Q: How does a small protein grip a site that combines an open strand edge, greasy side chains and a charged rim? The target is a nicotinamide-nucleotide amidohydrolase family protein from Helicobacter pylori.

Target: SCSGGLLSHAFTSISGASTVFMGGVVCYSEEVKRELLKVNATTLKVFGVYSEECVKEMLSGVFLNFKVDLALAISGVAGPNGGSKANPVGTIYIGAQRLGSQALIDRCFFKGNRESIQNKSVEHALNMLAR

Starting 63-residue minibinder: RDISLALVIVDLDGQVFFFFLRRSRGGLEAYFYRFSPASDETARRLAERMAEALDRFAEEEER

Modelled complex:
């Protein structure tokens, strides 16, 4: 896996531009959740990566590892593959949390192609911060 | 005065994104990292939407 080193590089970059884009090799998300965000292996085993429990721990990991005011976490099945009976394609768990406040977690179902589902997930997460 | 946001999108179809955005007096700093080659344009557009939302949130806090 190379995700840990690439993530550190991305977060240490300095930019005066609106967006700094870094390329990388896709790495398995379970490693990122466990290694970087400190999601408990038991949570992943018992509840899986697509769960309210996992998203809650992802938010906690963000605050533990990064000094930020706001955190968002999204985990789900954007498709076109990867769906199951419990979590069909379009099932997205979304968490939002302000530093010092209780996490808000929604289980959502979005329709559309992968890009549309990704866009809707981020818009929903941003709207949750406004609550 | 600085407001910062971290977004972790993990396991959307096995893809992982990390975004870090910070609004300051000097402007907007945005860093993002994509782990999937198929998502470069999507990641950029999402980062832009997040930056706009962060600006709106910062403005609301100043009111």
């Amino acid at each position: 896996s190379c995700s840990g080193g690439l993530l550190s590089h991305a977060f240490t970059s300095i930019s005066g531009a609106s967006t700094v884009f870094m390329g990388g090799v896709v790495c398995y998300s379970e490693e990122v959740k466990r290694e970087l965000l400190k999601v408990n292996a038991t949570t992943l085993k018992v509840f899986g990566v697509y769960s309210e429990e996992c998203v809650k721990e992802m938010l906690s990991g963000v605050f533990l590892n990064f000094k930020v005011d706001l955190a968002l976490a999204i985990s789900g099945v954007a498709g076109p593959n990867g769906g199951s009976k419990a979590n069909p394609v379009g099932t997205i768990y979304i968490g939002a949390q302000r530093l010092g406040s209780q996490a808000l977690i929604d289980r959502c179902f979005f329709k559309g192609n992968r890009e549309s589902i990704q866009n809707k997930s981020v818009e929903h997460a941003l709207n949750m911060l406004a609550r | 005065r600085d407001i910062s946001l971290a977004l972790v999108i993990v396991d959307l179809d096995g893809q992982v994104f990390f975004f870090f955005l910070r609004r300051s007096r000097g402007g907007l700093e945005a860093y993002f990292y994509r782990f999937s080659p198929a998502s470069d344009e999507t990641a950029r557009r999402l980062a832009e939407r997040m930056a706009e939302a962060l600006d709106r949130f910062a403005e609301e806090e100043e009111r």

A: The binder pairs its first strand with the target's backbone at L70, L72 and I74, and rests its helix against the target's V122 and L126. All structures and binding outcomes here are predictions, not observations. Each round alters the parent, the best binder so far.

Q: Do F35E and S36G improve predicted binding?

A: Yes, and this becomes the parent. On the binder's third strand, F35 packs against the target's L6 and V25, whereas glutamate only grazes V26 and C27. Loop position 36 skims the target's V26 either way. These contacts don't explain the gain.

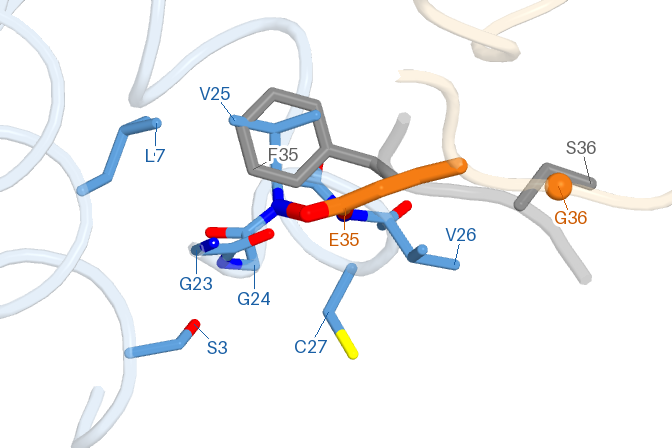
F35E and S36G near target V25, V26 and C27, with old side chains gray, new ones orange and target residues blue. Dashes in these pictures mark polar contacts in a single prediction; the description keeps to bonds found in a majority of the models.

Q: How do L5I and F18W affect the bound state?

A: It is predicted to be destabilised, so the parent stays. The pose shifts. First-strand position 5 trades the target's V68 and a backbone bond with D69 for L70 and L72, while second-strand position 18 leaves the target's F11 for L36 and F66.

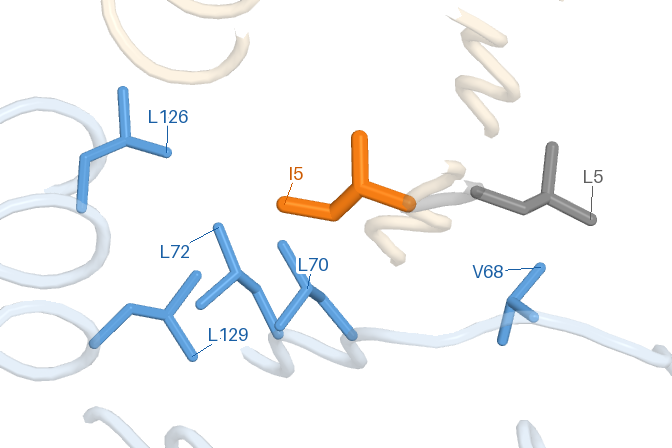
L5I with target V68, L70 and L72, the old binder overlaid on the new pose.

Q: Is F17V with L54V predicted to bind weaker or stronger?

A: Much weaker in the prediction, with no reliable pose. In the parent, second-strand F17 and helical L54 only brush the target's Q118 and L70, respectively. They may instead support the binder's own fold.

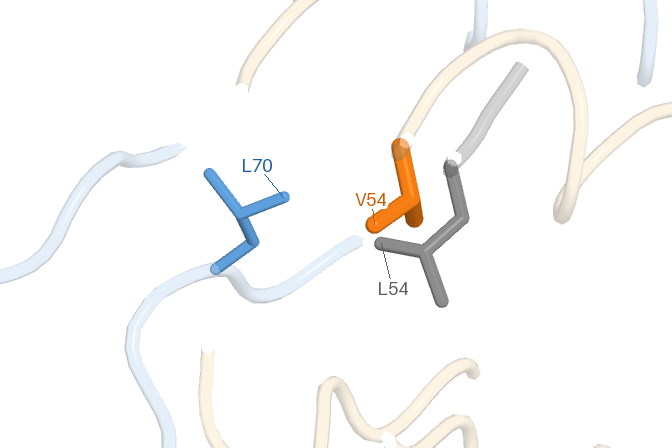
L54V beside target L70.

Q: Keep or cut Q15D with F17L?

A: Indifferent; predicted binding is flat and the parent stays. Second-strand position 15 goes from grazing the target's R114 and Q118 to a salt bridge and a hydrogen bond with them. Position 17 loses its faint touch on Q118.

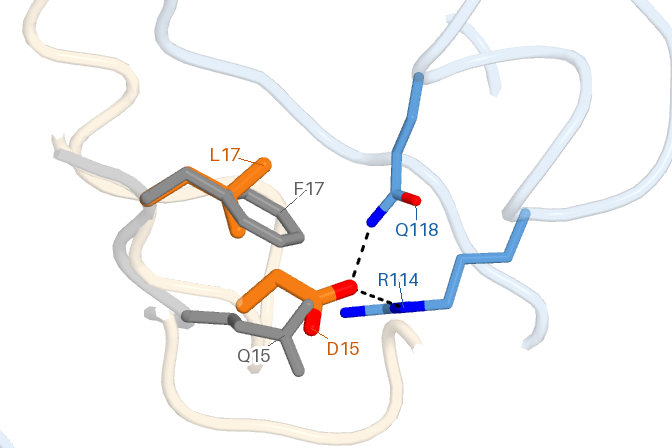
Q15D and F17L with target R114 and Q118.

Q: Are E35Q and R49L likely to harm predicted binding?

A: Yes, severely; no dependable pose emerges. Leucine cannot replace the salt bridge from the binder's helical R49 to the target's E123, though neutralising the lightly engaged E35 may also matter.

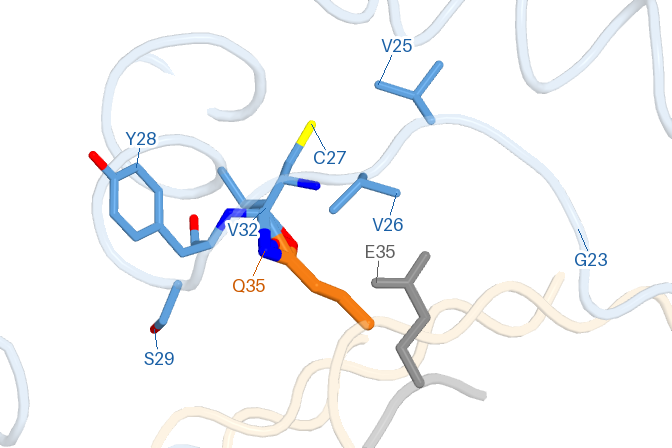
E35Q near target V26 and C27.

Q: Does F18V improve on the parent?

A: No, predicted binding declines. Valine still meets the target's F11, but probably covers it less well than an aromatic ring. The binder's S4 also loses a hydrogen bond to the target's D69.

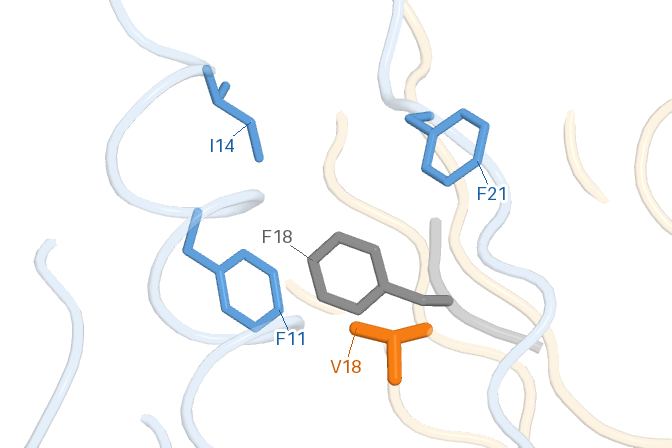
F18V with target F11, I14 and F21.

Q: What do F18L and Y31S do to the bound state?

A: They destabilise it in the prediction. Leucine leaves the target's F11 and just reaches its L7 and V32, while third-strand position 31 gives up packing on the target's T19. Either loss could be responsible.

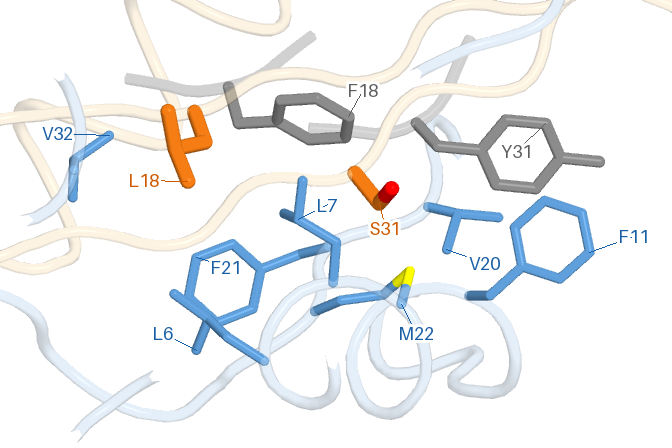
F18L and Y31S near target L7, F11 and V32.

Q: Is modelled binding weaker or stronger with R49Y?

A: Weaker, most likely. Tyrosine packs against the target's N119 and V122 and hydrogen-bonds to E123, but the salt bridge is gone. A neutral donor seems a poor substitute for positive charge here.

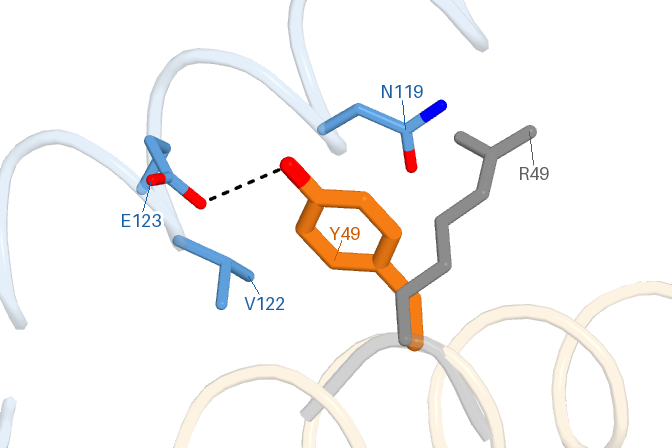
R49Y with target N119, V122 and E123, the old binder overlaid on the new pose.

Q: What is the call on L5Y with L12D?

A: Cut; predicted binding falls sharply and the pose becomes uncertain. The parent's L5 lies against the target's V68, and its loop residue L12 against G76, A78 and Q118. Burying a charge at 12 could be costly, as could crowding at 5.

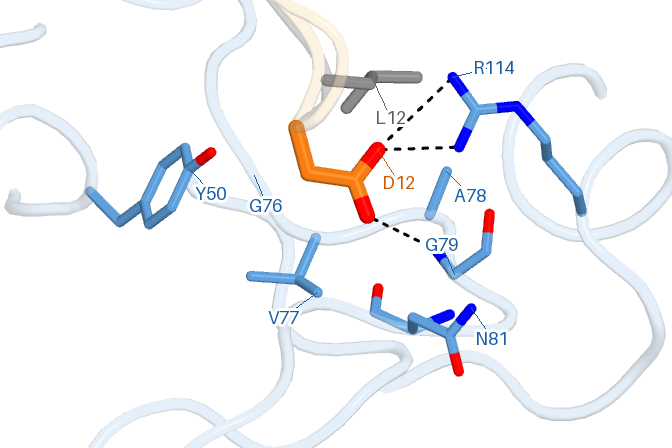
L12D near target G76, A78 and R114.

Q: Are Y33S and L46Y harmful?

A: Yes, they are predicted to be harmful. On the third strand, serine abandons tyrosine's packing with the target's F21, G23 and V25. Helical position 46 extends from the target's V122 to I74 and Q118, but the pose shifts and the binder's R49 loses its salt bridge.

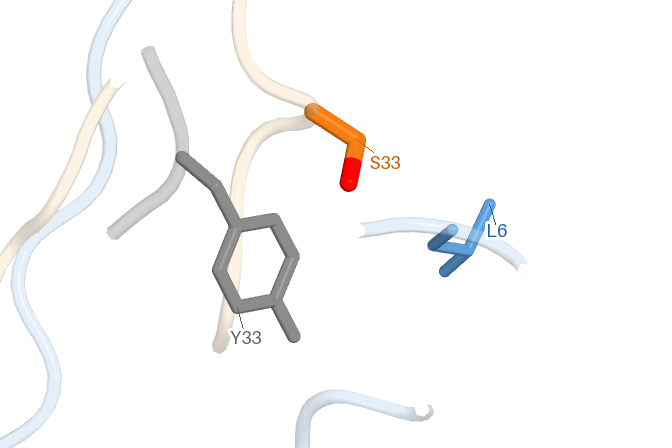
Y33S near target L6, the old binder overlaid on the new pose.

Q: Do Q15E and F57A improve predicted binding?

A: No, it is computed to be far worse, without a trustworthy pose. Alanine removes the helical ring that covers the target's L70, L129 and A130. That is a plausible cause, although the new glutamate at 15 cannot be cleared.

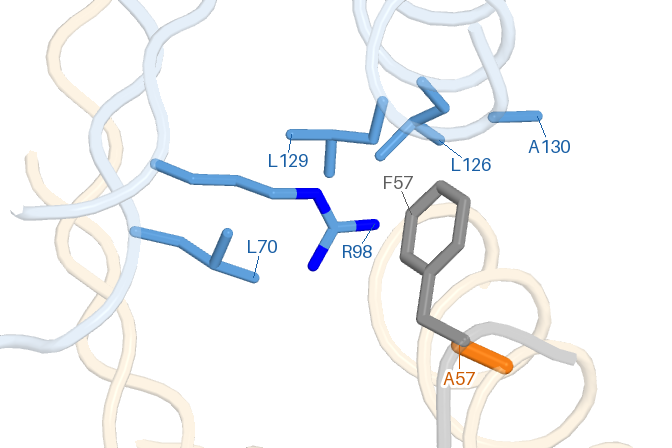
F57A with target L70, L129 and A130.

Q: How does the bound state respond to F18Y with F57W?

A: It is computed to be less stable, and the pose shifts. Tyrosine moves from the target's F11 to V32 and L36. Tryptophan keeps the target's L70 but swaps L129 and A130 for R98. Staying aromatic is apparently not enough.

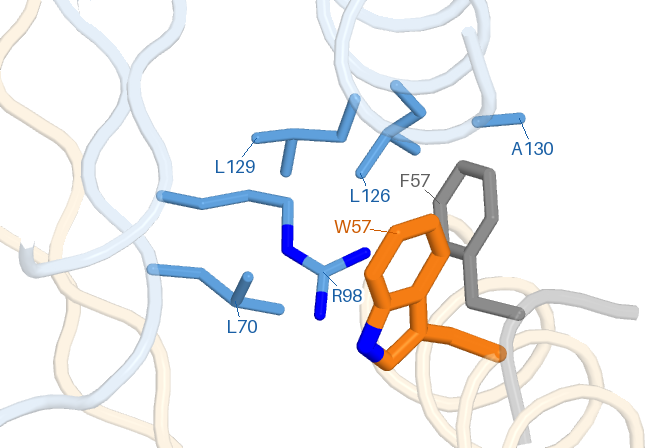
F57W with target L70, R98, L129 and A130.

Q: Would V8I with M50F make predicted binding weaker or stronger?

A: Probably weaker. First-strand position 8 keeps the target's L72, and helical position 50 spreads from L126 to L72, I74 and V122. However, the binder's L46 and F57 lose their contacts with the target's V122 and L70, so the bulk may displace neighbours.

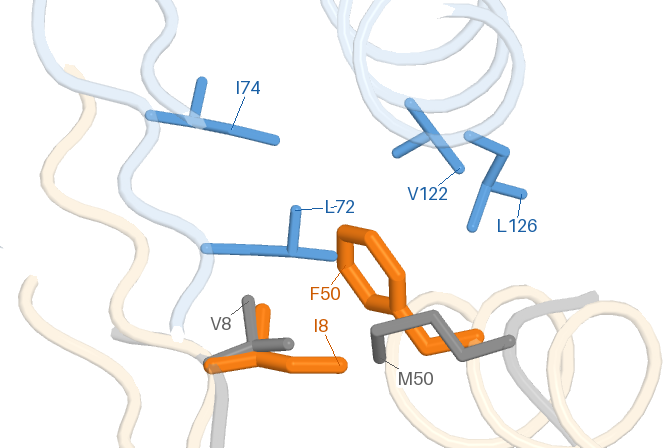
V8I and M50F with target L72, I74, V122 and L126.

Q: Keep or cut Q15D alone?

A: Keep; predicted binding improves, making this the parent. With a shift in pose, aspartate replaces glutamine's glancing contacts with a salt bridge to the target's R114 and a hydrogen bond to Q118. Complementary charge probably helps, and F17L may have masked that benefit earlier.

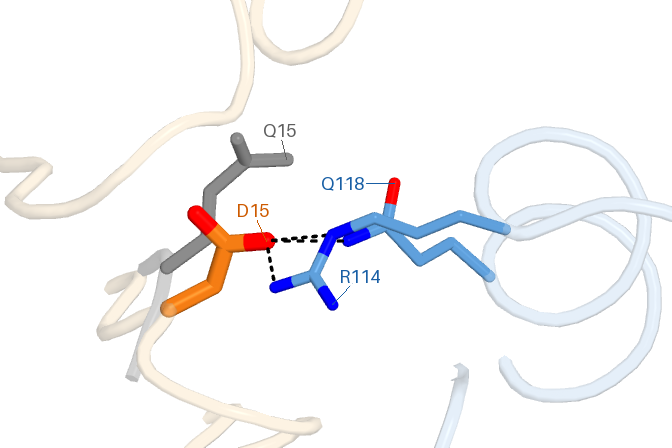
Q15D with target R114 and Q118.

Q: Is R49K harmful?

A: No, it is predicted to be neutral, and the parent stays. Lysine preserves both the salt bridge to the target's E123 and the packing on L126. Given the leucine and tyrosine variants, positive charge looks like the important feature.

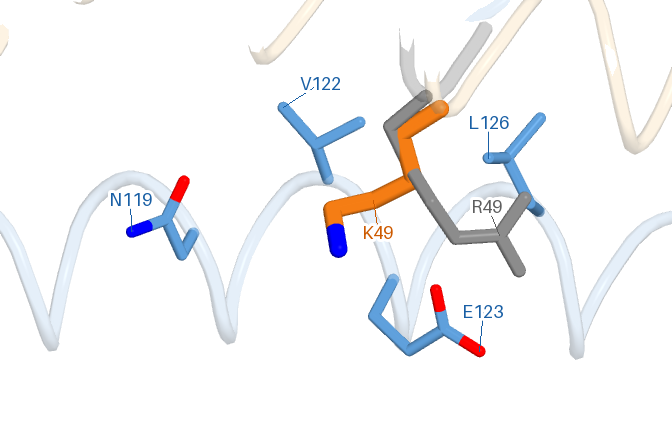
R49K with target E123 and L126.

Q: Do A6M and L12Q improve on the parent?

A: No, predicted binding declines. On the first strand, methionine keeps the backbone pairing and adds packing with the target's V62, F66 and V68. Glutamine gives up leucine's contacts with the target's I92 and R114 but hydrogen-bonds to the backbone of A78, G79 and N81. Burying its polar group may cost more than those bonds repay, though neither change is isolated.

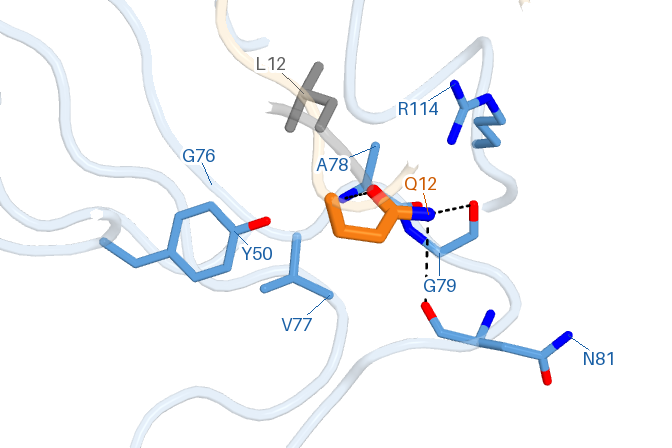
L12Q with target A78, G79 and N81, the old binder overlaid on the new pose.

Q: What is the effect of V10W on the bound state?

A: Essentially none is predicted, so valine stays. This first-strand position keeps its backbone bond with the target's I74, adds one with G76, and packs against V49 and M58. There seems to be room for the ring, but no net reward.

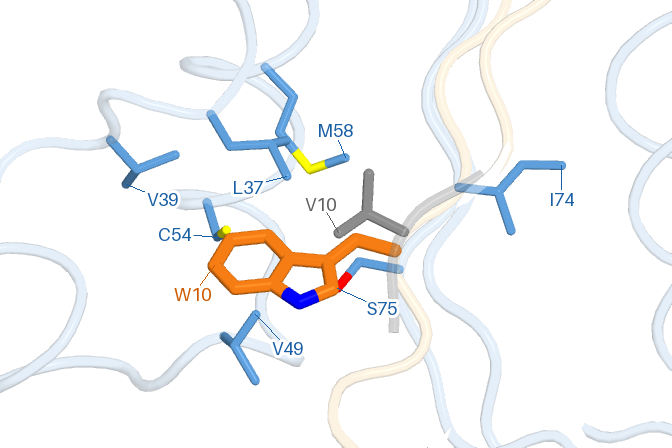
V10W with target V49, M58 and I74.

Q: Is I9Y with Y33V expected to bind weaker or stronger?

A: Stronger in the prediction, and both are carried forward. The pose shifts, with first-strand Y9 keeping the target's I74 and also reaching Q118. Position 33 exchanges a hydrogen bond to the target's Y28 backbone for packing on F11 and V25. A compact hydrophobe may suit that patch, but the credit cannot be divided.

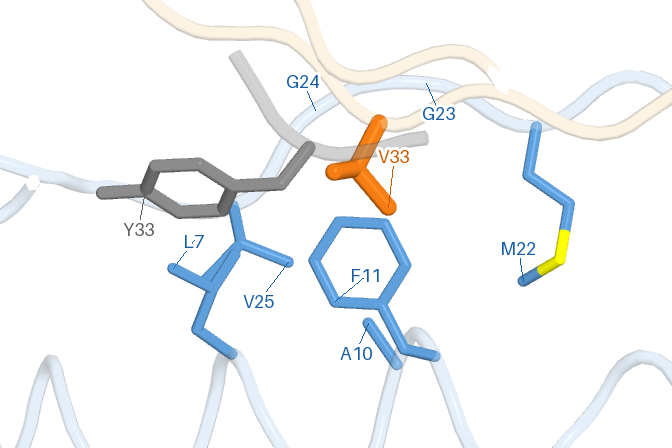
Y33V with target F11 and V25.

Q: Which design is best overall?

A: The one carrying I9Y, Q15D, Y33V, F35E and S36G. It is predicted to bind far better than the start, with a confidently modelled interface.

Final binder: RDISLALVYVDLDGDVFFFFLRRSRGGLEAYFVREGPASDETARRLAERMAEALDRFAEEEER

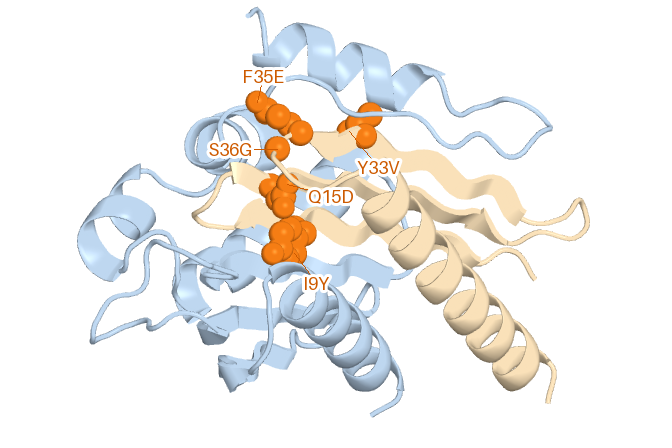
The final complex, with the target pale blue, the binder pale orange and the changed side chains as orange spheres.

Q: What does this target want from a binder?

A: The predictions favor a strand, binder positions 4 to 12, that pairs with the target's backbone from D69 to G76, with mostly nonpolar side chains along it and leucine retained at 12. They favor phenylalanine at binder position 18, near the target's F11, and at 57, over its L70, L129 and A130. The binder's L46 and M50 cover the target's V122 and L126, and the best design combines tyrosine at 9 with valine at 33.

At the rim, they favor matched charges: aspartate at binder position 15 for the target's R114, and arginine or lysine at 49 for its E123.

Avoid removing the charge at 49 or replacing F18. Polar residues at 12, replacements at 5 or 57, and larger rings at 46 or 50 also warrant caution, though these fare badly only as parts of paired changes. Extra contacts alone do not ensure better predicted binding.